Biochemist: The target is CSD domain-containing protein: MATVKGTVKWFNSRKGFGFINSEEGTDIFVHYTALSGRDDEYKTLNENDKVEFEIVEGQKGPQASNVVVTEKAPPNPYNSGGKRDFRF

The starting binder is: SRQLRYIYESMMSVLEDLMIEMNRKGLSVRRIREFADEMFDDVAYFLTEMAREKVLRSDSRRDIRRARREARRLMRKFRRRARAILREYRRANQ

Computed backbone of the complex, before any changes:
Amino acid sequence: MATVKGTVKWFNSRKGFGFINSEEGTDIFVHYTALSGRDDEYKTLNENDKVEFEIVEGQKGPQASNVVVTEKAPPNPYNSGGKRDFRF
Amino acid sequence: SRQLRYIYESMMSVLEDLMIEMNRKGLSVRRIREFADEMFDDVAYFLTEMAREKVLRSDSRRDIRRARREARRLMRKFRRRARAILREYRRANQ
Repeated sequence: MATVKGTVKWFNSRKGFGFINSEEGTDIFVHYTALSGRDDEYKTLNENDKVEFEIVEGQKGPQASNVVVTEKAPPNPYNSGGKRDFRF
Repeated sequence: SRQLRYIYESMMSVLEDLMIEMNRKGLSVRRIREFADEMFDDVAYFLTEMAREKVLRSDSRRDIRRARREARRLMRKFRRRARAILREYRRANQ
């Protein structure tokens, strides 16, 4: 299956979802469970991270799958780390 | 417009799934409402940004107004759906 490249447009770590801007300019929904890696590893995204992923058809339309961060963005000074986590 | 609906449907799905889990874990209706309000702010942000990006790709003032109207309609639908879910939980938890 073709791997798509993109840049994280926004990701809310507390709610566990966000959007990736694909190379073709469309925004693709991503849920934290689609991030690759072990459960005890870093599984979040930051604005402007470079990623590779696959697009799968979900019940509510396309969404990202097997998301891998290929290049981390510099720290975002406006990203306050909100402490409440809604991920279960 | 298709992208606007996609954003709405994706975020509404997250809202519904997380509200179900919050209710299952015994969180109060007040806490679930706080989550829904924060989701509303996220929805507002993304729908507004998508409408703005569509404008940048179009020179038509008519297209700008249509995109903004569609975004506002979707915002109202999001809020109504969240309120309906909260009403169900209040009834079930009385």

Structural biologist: Every structure and outcome here is a computational prediction, not an assay result.

Biochemist: What do E9Q and F46L do to the starting binder?

Structural biologist: Together they rank far better, making this design the current lead. On helix 2, Leu46 packs against the target's Trp10 and Phe19, as phenylalanine did. On helix 1, Glu9 only grazed the target's Lys60, and Gln9 has no steady partner. Elsewhere, binder Gln3 gains packing on target Thr26, while binder Ser13 and Asp17 gain a hydrogen bond and a salt bridge, respectively, to Lys60. The smaller leucine may let the helices settle closer, but neither mutation can take sole credit.

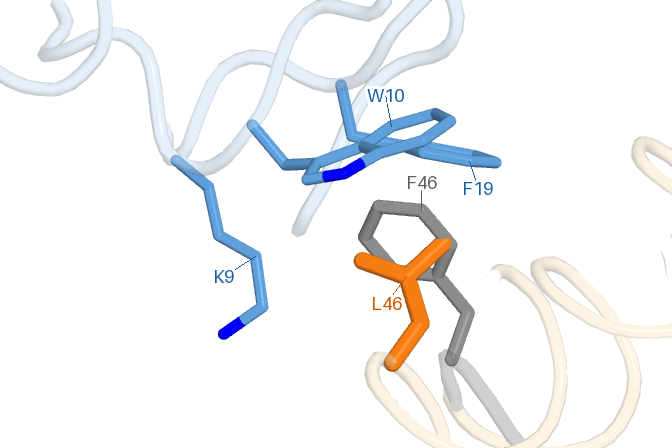
F46L is shown with the old side chain gray, the new one orange, and target Lys9, Trp10 and Phe19 blue. Only one of the repeated predictions is pictured each time, with dashes for its possible hydrogen bonds; the text follows the consensus of the predictions, so the two can differ.

Biochemist: How about F35L, on helix 2?

Structural biologist: It ranks worse than the current lead. Leucine keeps phenylalanine's partners, the target's Lys15 and Phe86, but a flat ring probably fits them more closely.

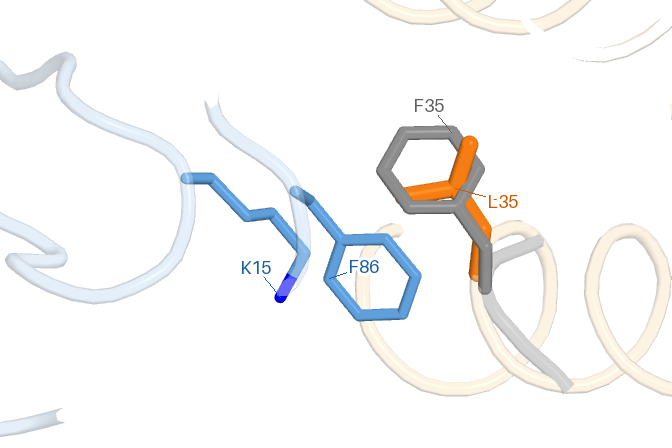
F35L is shown with target Lys15 and Phe86.

Biochemist: And V14M, on helix 1?

Structural biologist: That outperforms the current lead in silico and replaces it. Like valine, methionine packs on the target's Phe17 and Phe29, and its longer, flexible chain may cover those rings more fully. The gain comes despite losing binder Glu34's salt bridge to target Arg84 and binder Asp42's hydrogen bond to target Asn12.

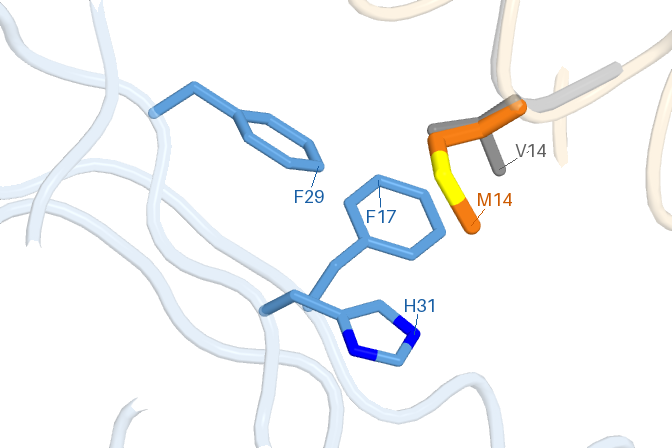
V14M appears beside target Phe17, Phe29 and His31.

Biochemist: What happens with Q3M and L18F?

Structural biologist: The design scores far below the current lead, and the binder docks differently. Gln3 lay against target Thr26 and Leu18 against target Phe88; neither replacement holds a steady contact. This pair alone cannot tell us which mutation is responsible.

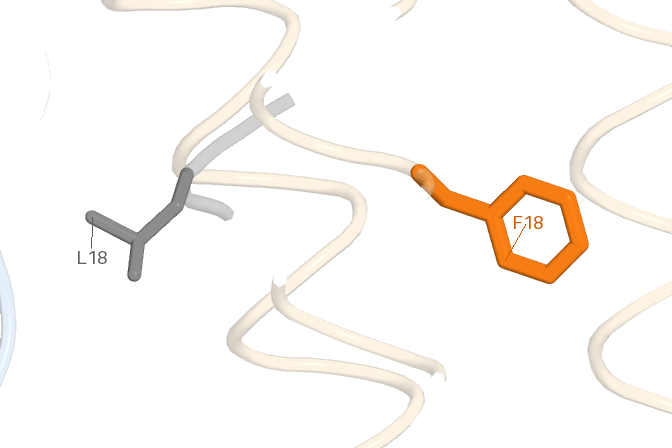
L18F is shown with the old binder laid onto the new pose and no target residue near enough to draw.

Biochemist: What about I7A with K25E?

Structural biologist: They rank far worse, with no reliable docking predicted. Binder Ile7 packed on target Phe19 and Asp27, and binder Lys25 on target Phe88. Alanine removes hydrophobic bulk, while glutamate shortens the chain and reverses its charge. Either could matter.

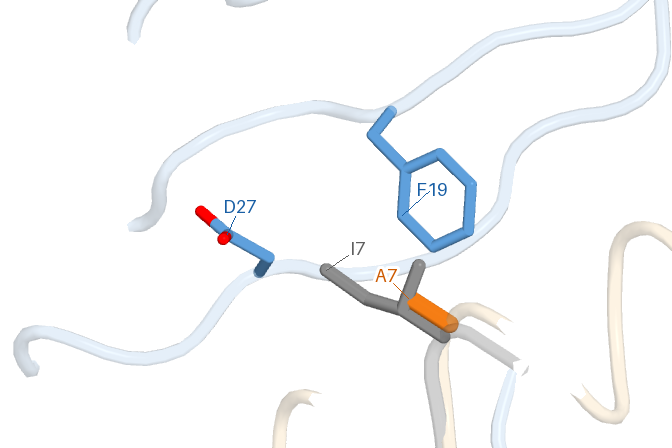
I7A is shown beside target Phe19 and Asp27.

Biochemist: How does F35M fare?

Structural biologist: It underperforms the current lead in silico. Methionine still touches the target's Lys15 and Phe86, binder Leu18 now reaches both, and binder Asp42 regains its bond to target Asn12. Added contacts evidently need not mean a better design. With leucine also behind, I infer that this position prefers an aromatic ring.

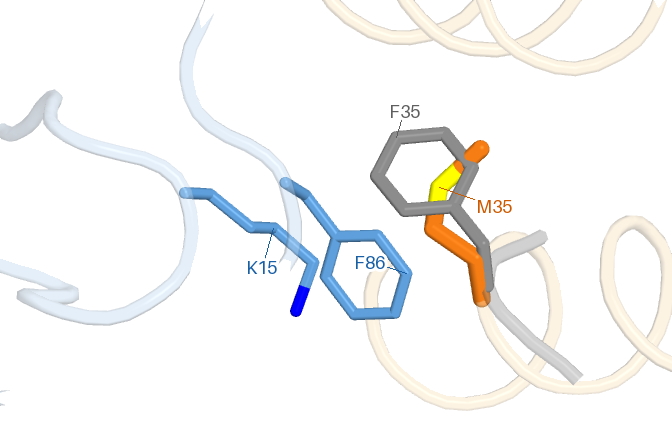
F35M appears with target Lys15 and Phe86.

Biochemist: And M14G together with R31K?

Structural biologist: They are predicted to impair binding severely, and the binder's placement becomes uncertain. Glycine removes the side chain covering target Phe17 and Phe29, and tends to destabilize helices. Binder Arg31 only brushed target Phe86, so I suspect the glycine, without proof.

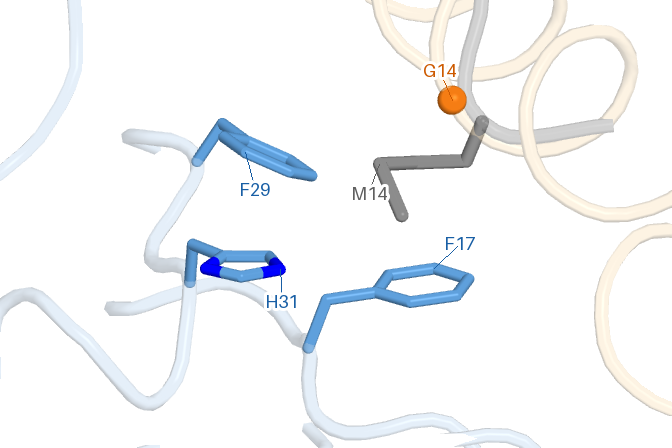
M14G is shown with target Phe17, Phe29 and His31, the variant laid onto the earlier design's pose.

Biochemist: What comes of M39E and L46M?

Structural biologist: This design ranks far worse and yields no dependable complex. Binder Met39 packed on target Lys15 and Phe17, and Leu46 on target Trp10 and Phe19. Burying glutamate's charge against a phenylalanine could be costly, though the methionine may contribute too.

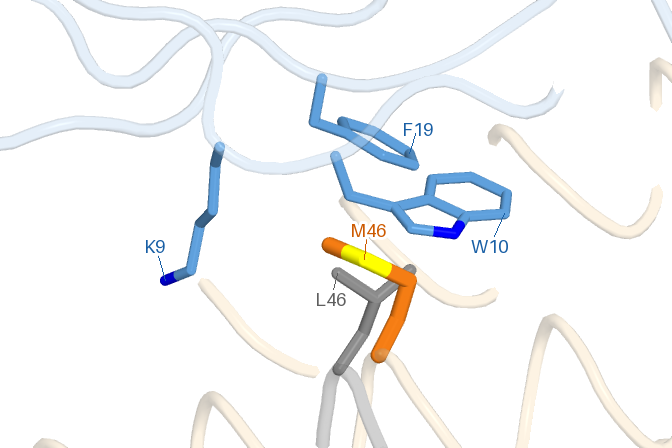
L46M is shown among target Lys9, Trp10 and Phe19.

Biochemist: How do S10K and E49R compare?

Structural biologist: They score above the current lead, and both carry forward. Lys10 keeps serine's packing on target Phe19 and Phe29 and adds hydrogen bonds to the target backbone at Lys60 and Pro62. Glu49 had no steady partner, whereas Arg49 forms a salt bridge with target Glu47. It also packs on target Lys9 and hydrogen-bonds to its backbone, despite their like charges. Binder Asp42 bonds to target Asn12 again. Long side chains seem to reach new polar partners, but I cannot divide the credit.

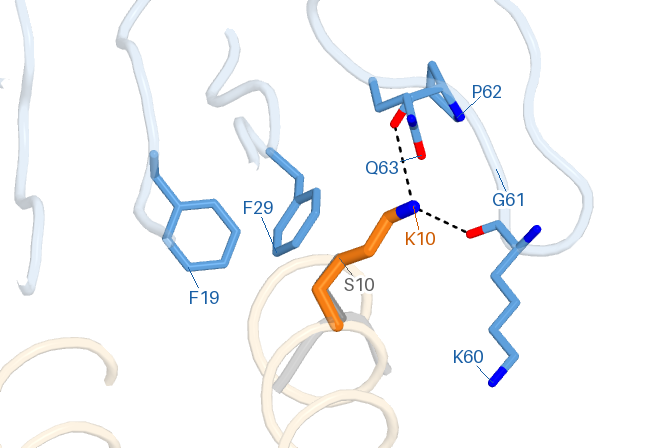
S10K appears with target Phe19, Phe29, Lys60, Gly61, Pro62 and Gln63.

Biochemist: What about M14L with E21L?

Structural biologist: The pair falls far below the current lead, with no trustworthy pose. Binder Met14 lay on target Phe17 and Phe29, and Glu21 on target Phe88. Leucine could in principle pack at either spot, so the contacts don't explain this result.

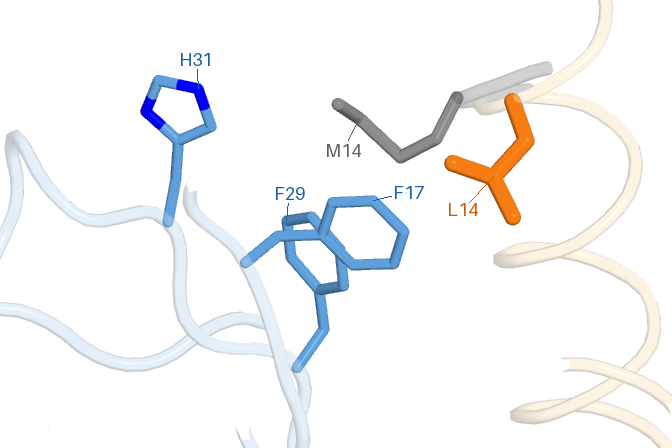
M14L is shown with target Phe17, Phe29 and His31, the variant laid onto the earlier design's pose.

Biochemist: And E38R, on helix 2?

Structural biologist: It is predicted to impair binding greatly, leaving the docking unresolved. Glu38 formed salt bridges with Arg14 and Lys15 in a target loop. Arginine probably turns that attraction into repulsion.

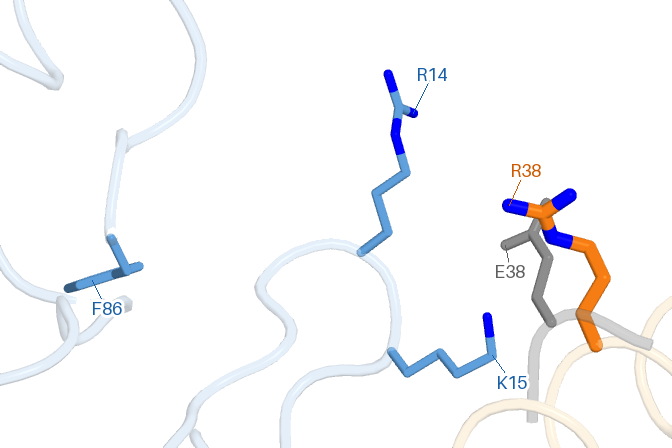
E38R is shown with target Arg14, Lys15 and Phe86.

Biochemist: What does E38A do?

Structural biologist: It ranks worse than the current lead, though less drastically than arginine. Alanine loses the salt bridges and hardly reaches target Lys15. This suggests that the negative charge helps, and that reversing it costs more than removing it.

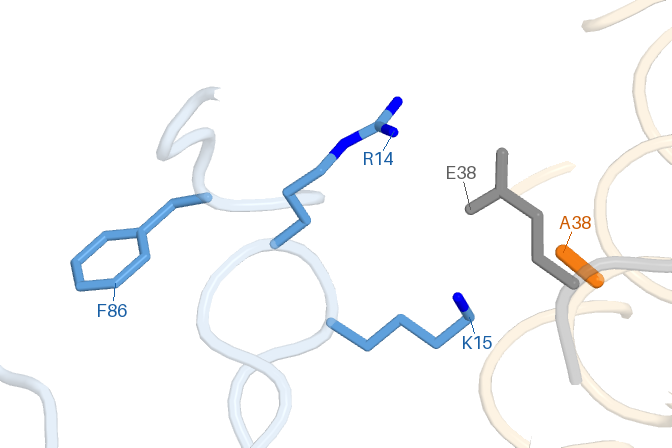
E38A appears with target Arg14, Lys15 and Phe86.

Biochemist: How does Q3M do by itself?

Structural biologist: It underperforms heavily in silico. Gln3's packing on target Thr26 is lost, methionine finds no steady partner, and the pose changes. That small contact hardly explains so large an effect. Still, Q3M could account for the earlier drop alongside L18F, leaving the phenylalanine's own effect unknown.

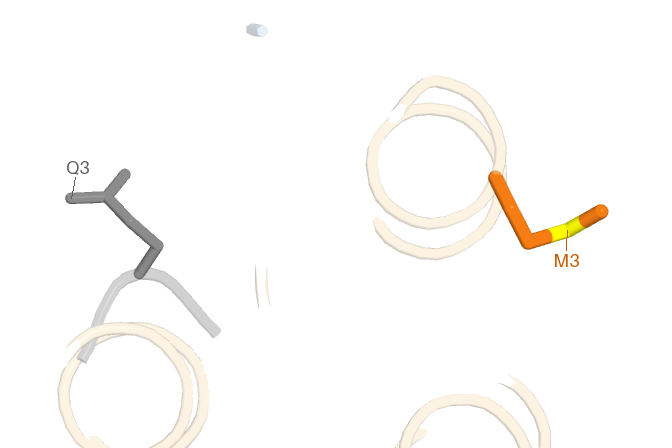
Q3M is shown with the old binder laid onto the new pose and no target residue near enough to draw.

Biochemist: What about Y45Q and L46D?

Structural biologist: They score far below the current lead, and no convincing pose emerges. Binder Tyr45 and Leu46 both packed on target Trp10, with leucine also touching Phe19. Polar replacements probably suit these aromatic surfaces poorly, though their separate effects are unknown.

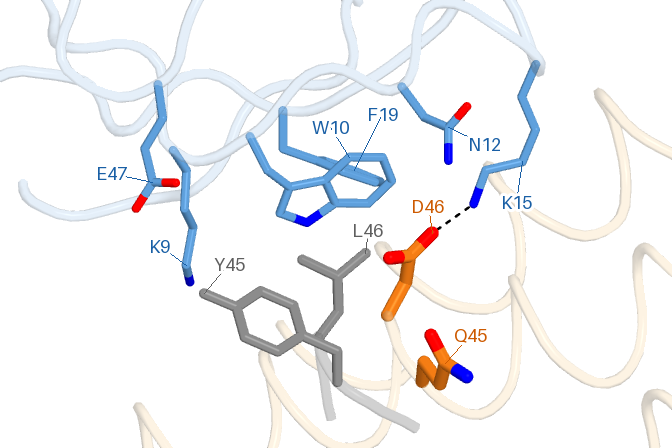
L46D and Y45Q appear among target Lys9, Trp10, Asn12, Lys15, Phe19 and Glu47.

Biochemist: And Y6K, on helix 1?

Structural biologist: That ranks far worse, and the binder cannot be placed with confidence. Tyr6 packed on the target's Phe19, Ile28 and Pro62 and hydrogen-bonded to its backbone at Phe29 and Pro62. Lysine presumably cannot replace a broad ring tipped with a hydroxyl.

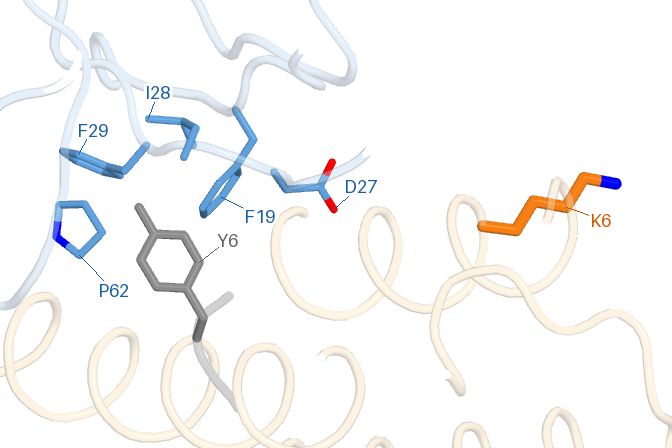
Y6K is shown with target Phe19, Asp27, Ile28, Phe29 and Pro62, the variant laid onto the earlier design's pose.

Biochemist: What if Y6K comes with D17K?

Structural biologist: The design lands far below the current lead, in a different pose. Lys6 keeps none of tyrosine's contacts, and binder Lys17 merely packs on target Lys60, where aspartate made a salt bridge. Since Y6K alone does so poorly, D17K's share is unclear.

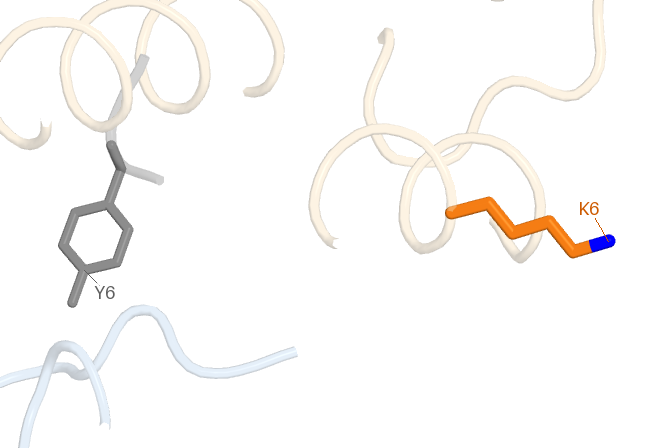
Y6K is shown with the old binder laid onto the new pose and no target residue near enough to draw.

Biochemist: How does E21Q fare?

Structural biologist: It ranks about level, so the current lead stays. Glutamine packs on target Phe88 as glutamate did, suggesting that the charge matters little here.

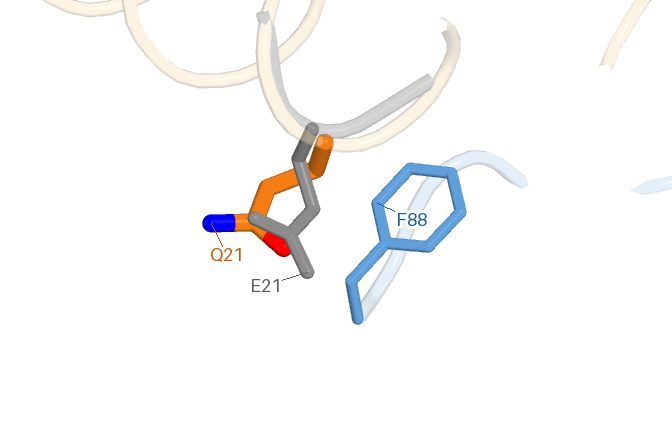
E21Q appears beside target Phe88.

Biochemist: Which design is best overall?

Structural biologist: The one carrying E9Q, S10K, V14M, F46L and E49R. It ranks far better than the start and has a confidently predicted interface.

Its sequence is: SRQLRYIYQKMMSMLEDLMIEMNRKGLSVRRIREFADEMFDDVAYLLTRMAREKVLRSDSRRDIRRARREARRLMRKFRRRARAILREYRRANQ

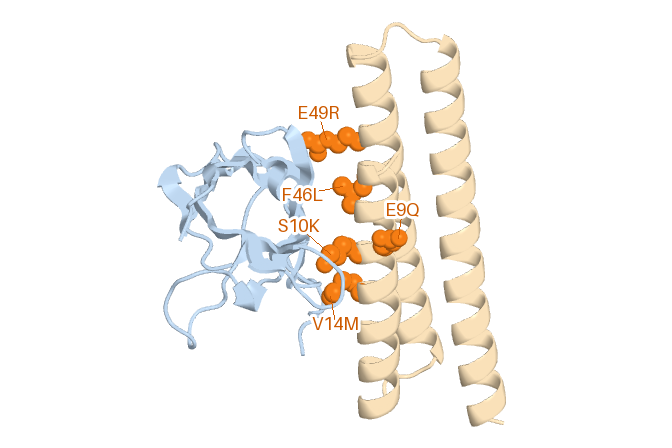
The whole final complex shows the target in pale blue, the binder in pale orange, and side chains that differ from the start as orange spheres.

Biochemist: So what does this target want from a binder?

Structural biologist: The predictions favor covering the aromatic residues on its strands, Trp10, Phe17, Phe19 and Phe29, with hydrophobic or aromatic side chains. In the binder these are Tyr6, Ile7, Met11, Met14, Met39, Tyr45 and Leu46, with Tyr6 and Met14 supported by single mutations. Binder Phe35 appears to need its ring against target Lys15 and Phe86, while Leu18, Met22 and Lys25 lie on target Phe88.

Around that core, they favor complementary charges: binder Glu38 facing target Arg14 and Lys15, with Asp42 also meeting Lys15, and binder Asp17 facing target Lys60. The binder's long Lys10 and Arg49, favored as a pair, reach the target's backbone, and Arg49 also reaches its Glu47. Binder position 21 accepts glutamate or glutamine.

The predictions argue against methionine at binder position 3, lysine at 6, leucine or methionine at 35, and removing or reversing the charge at 38. Less certainly, because the evidence comes from paired mutations, they discourage stripping side chains from the hydrophobic core or putting acids into it.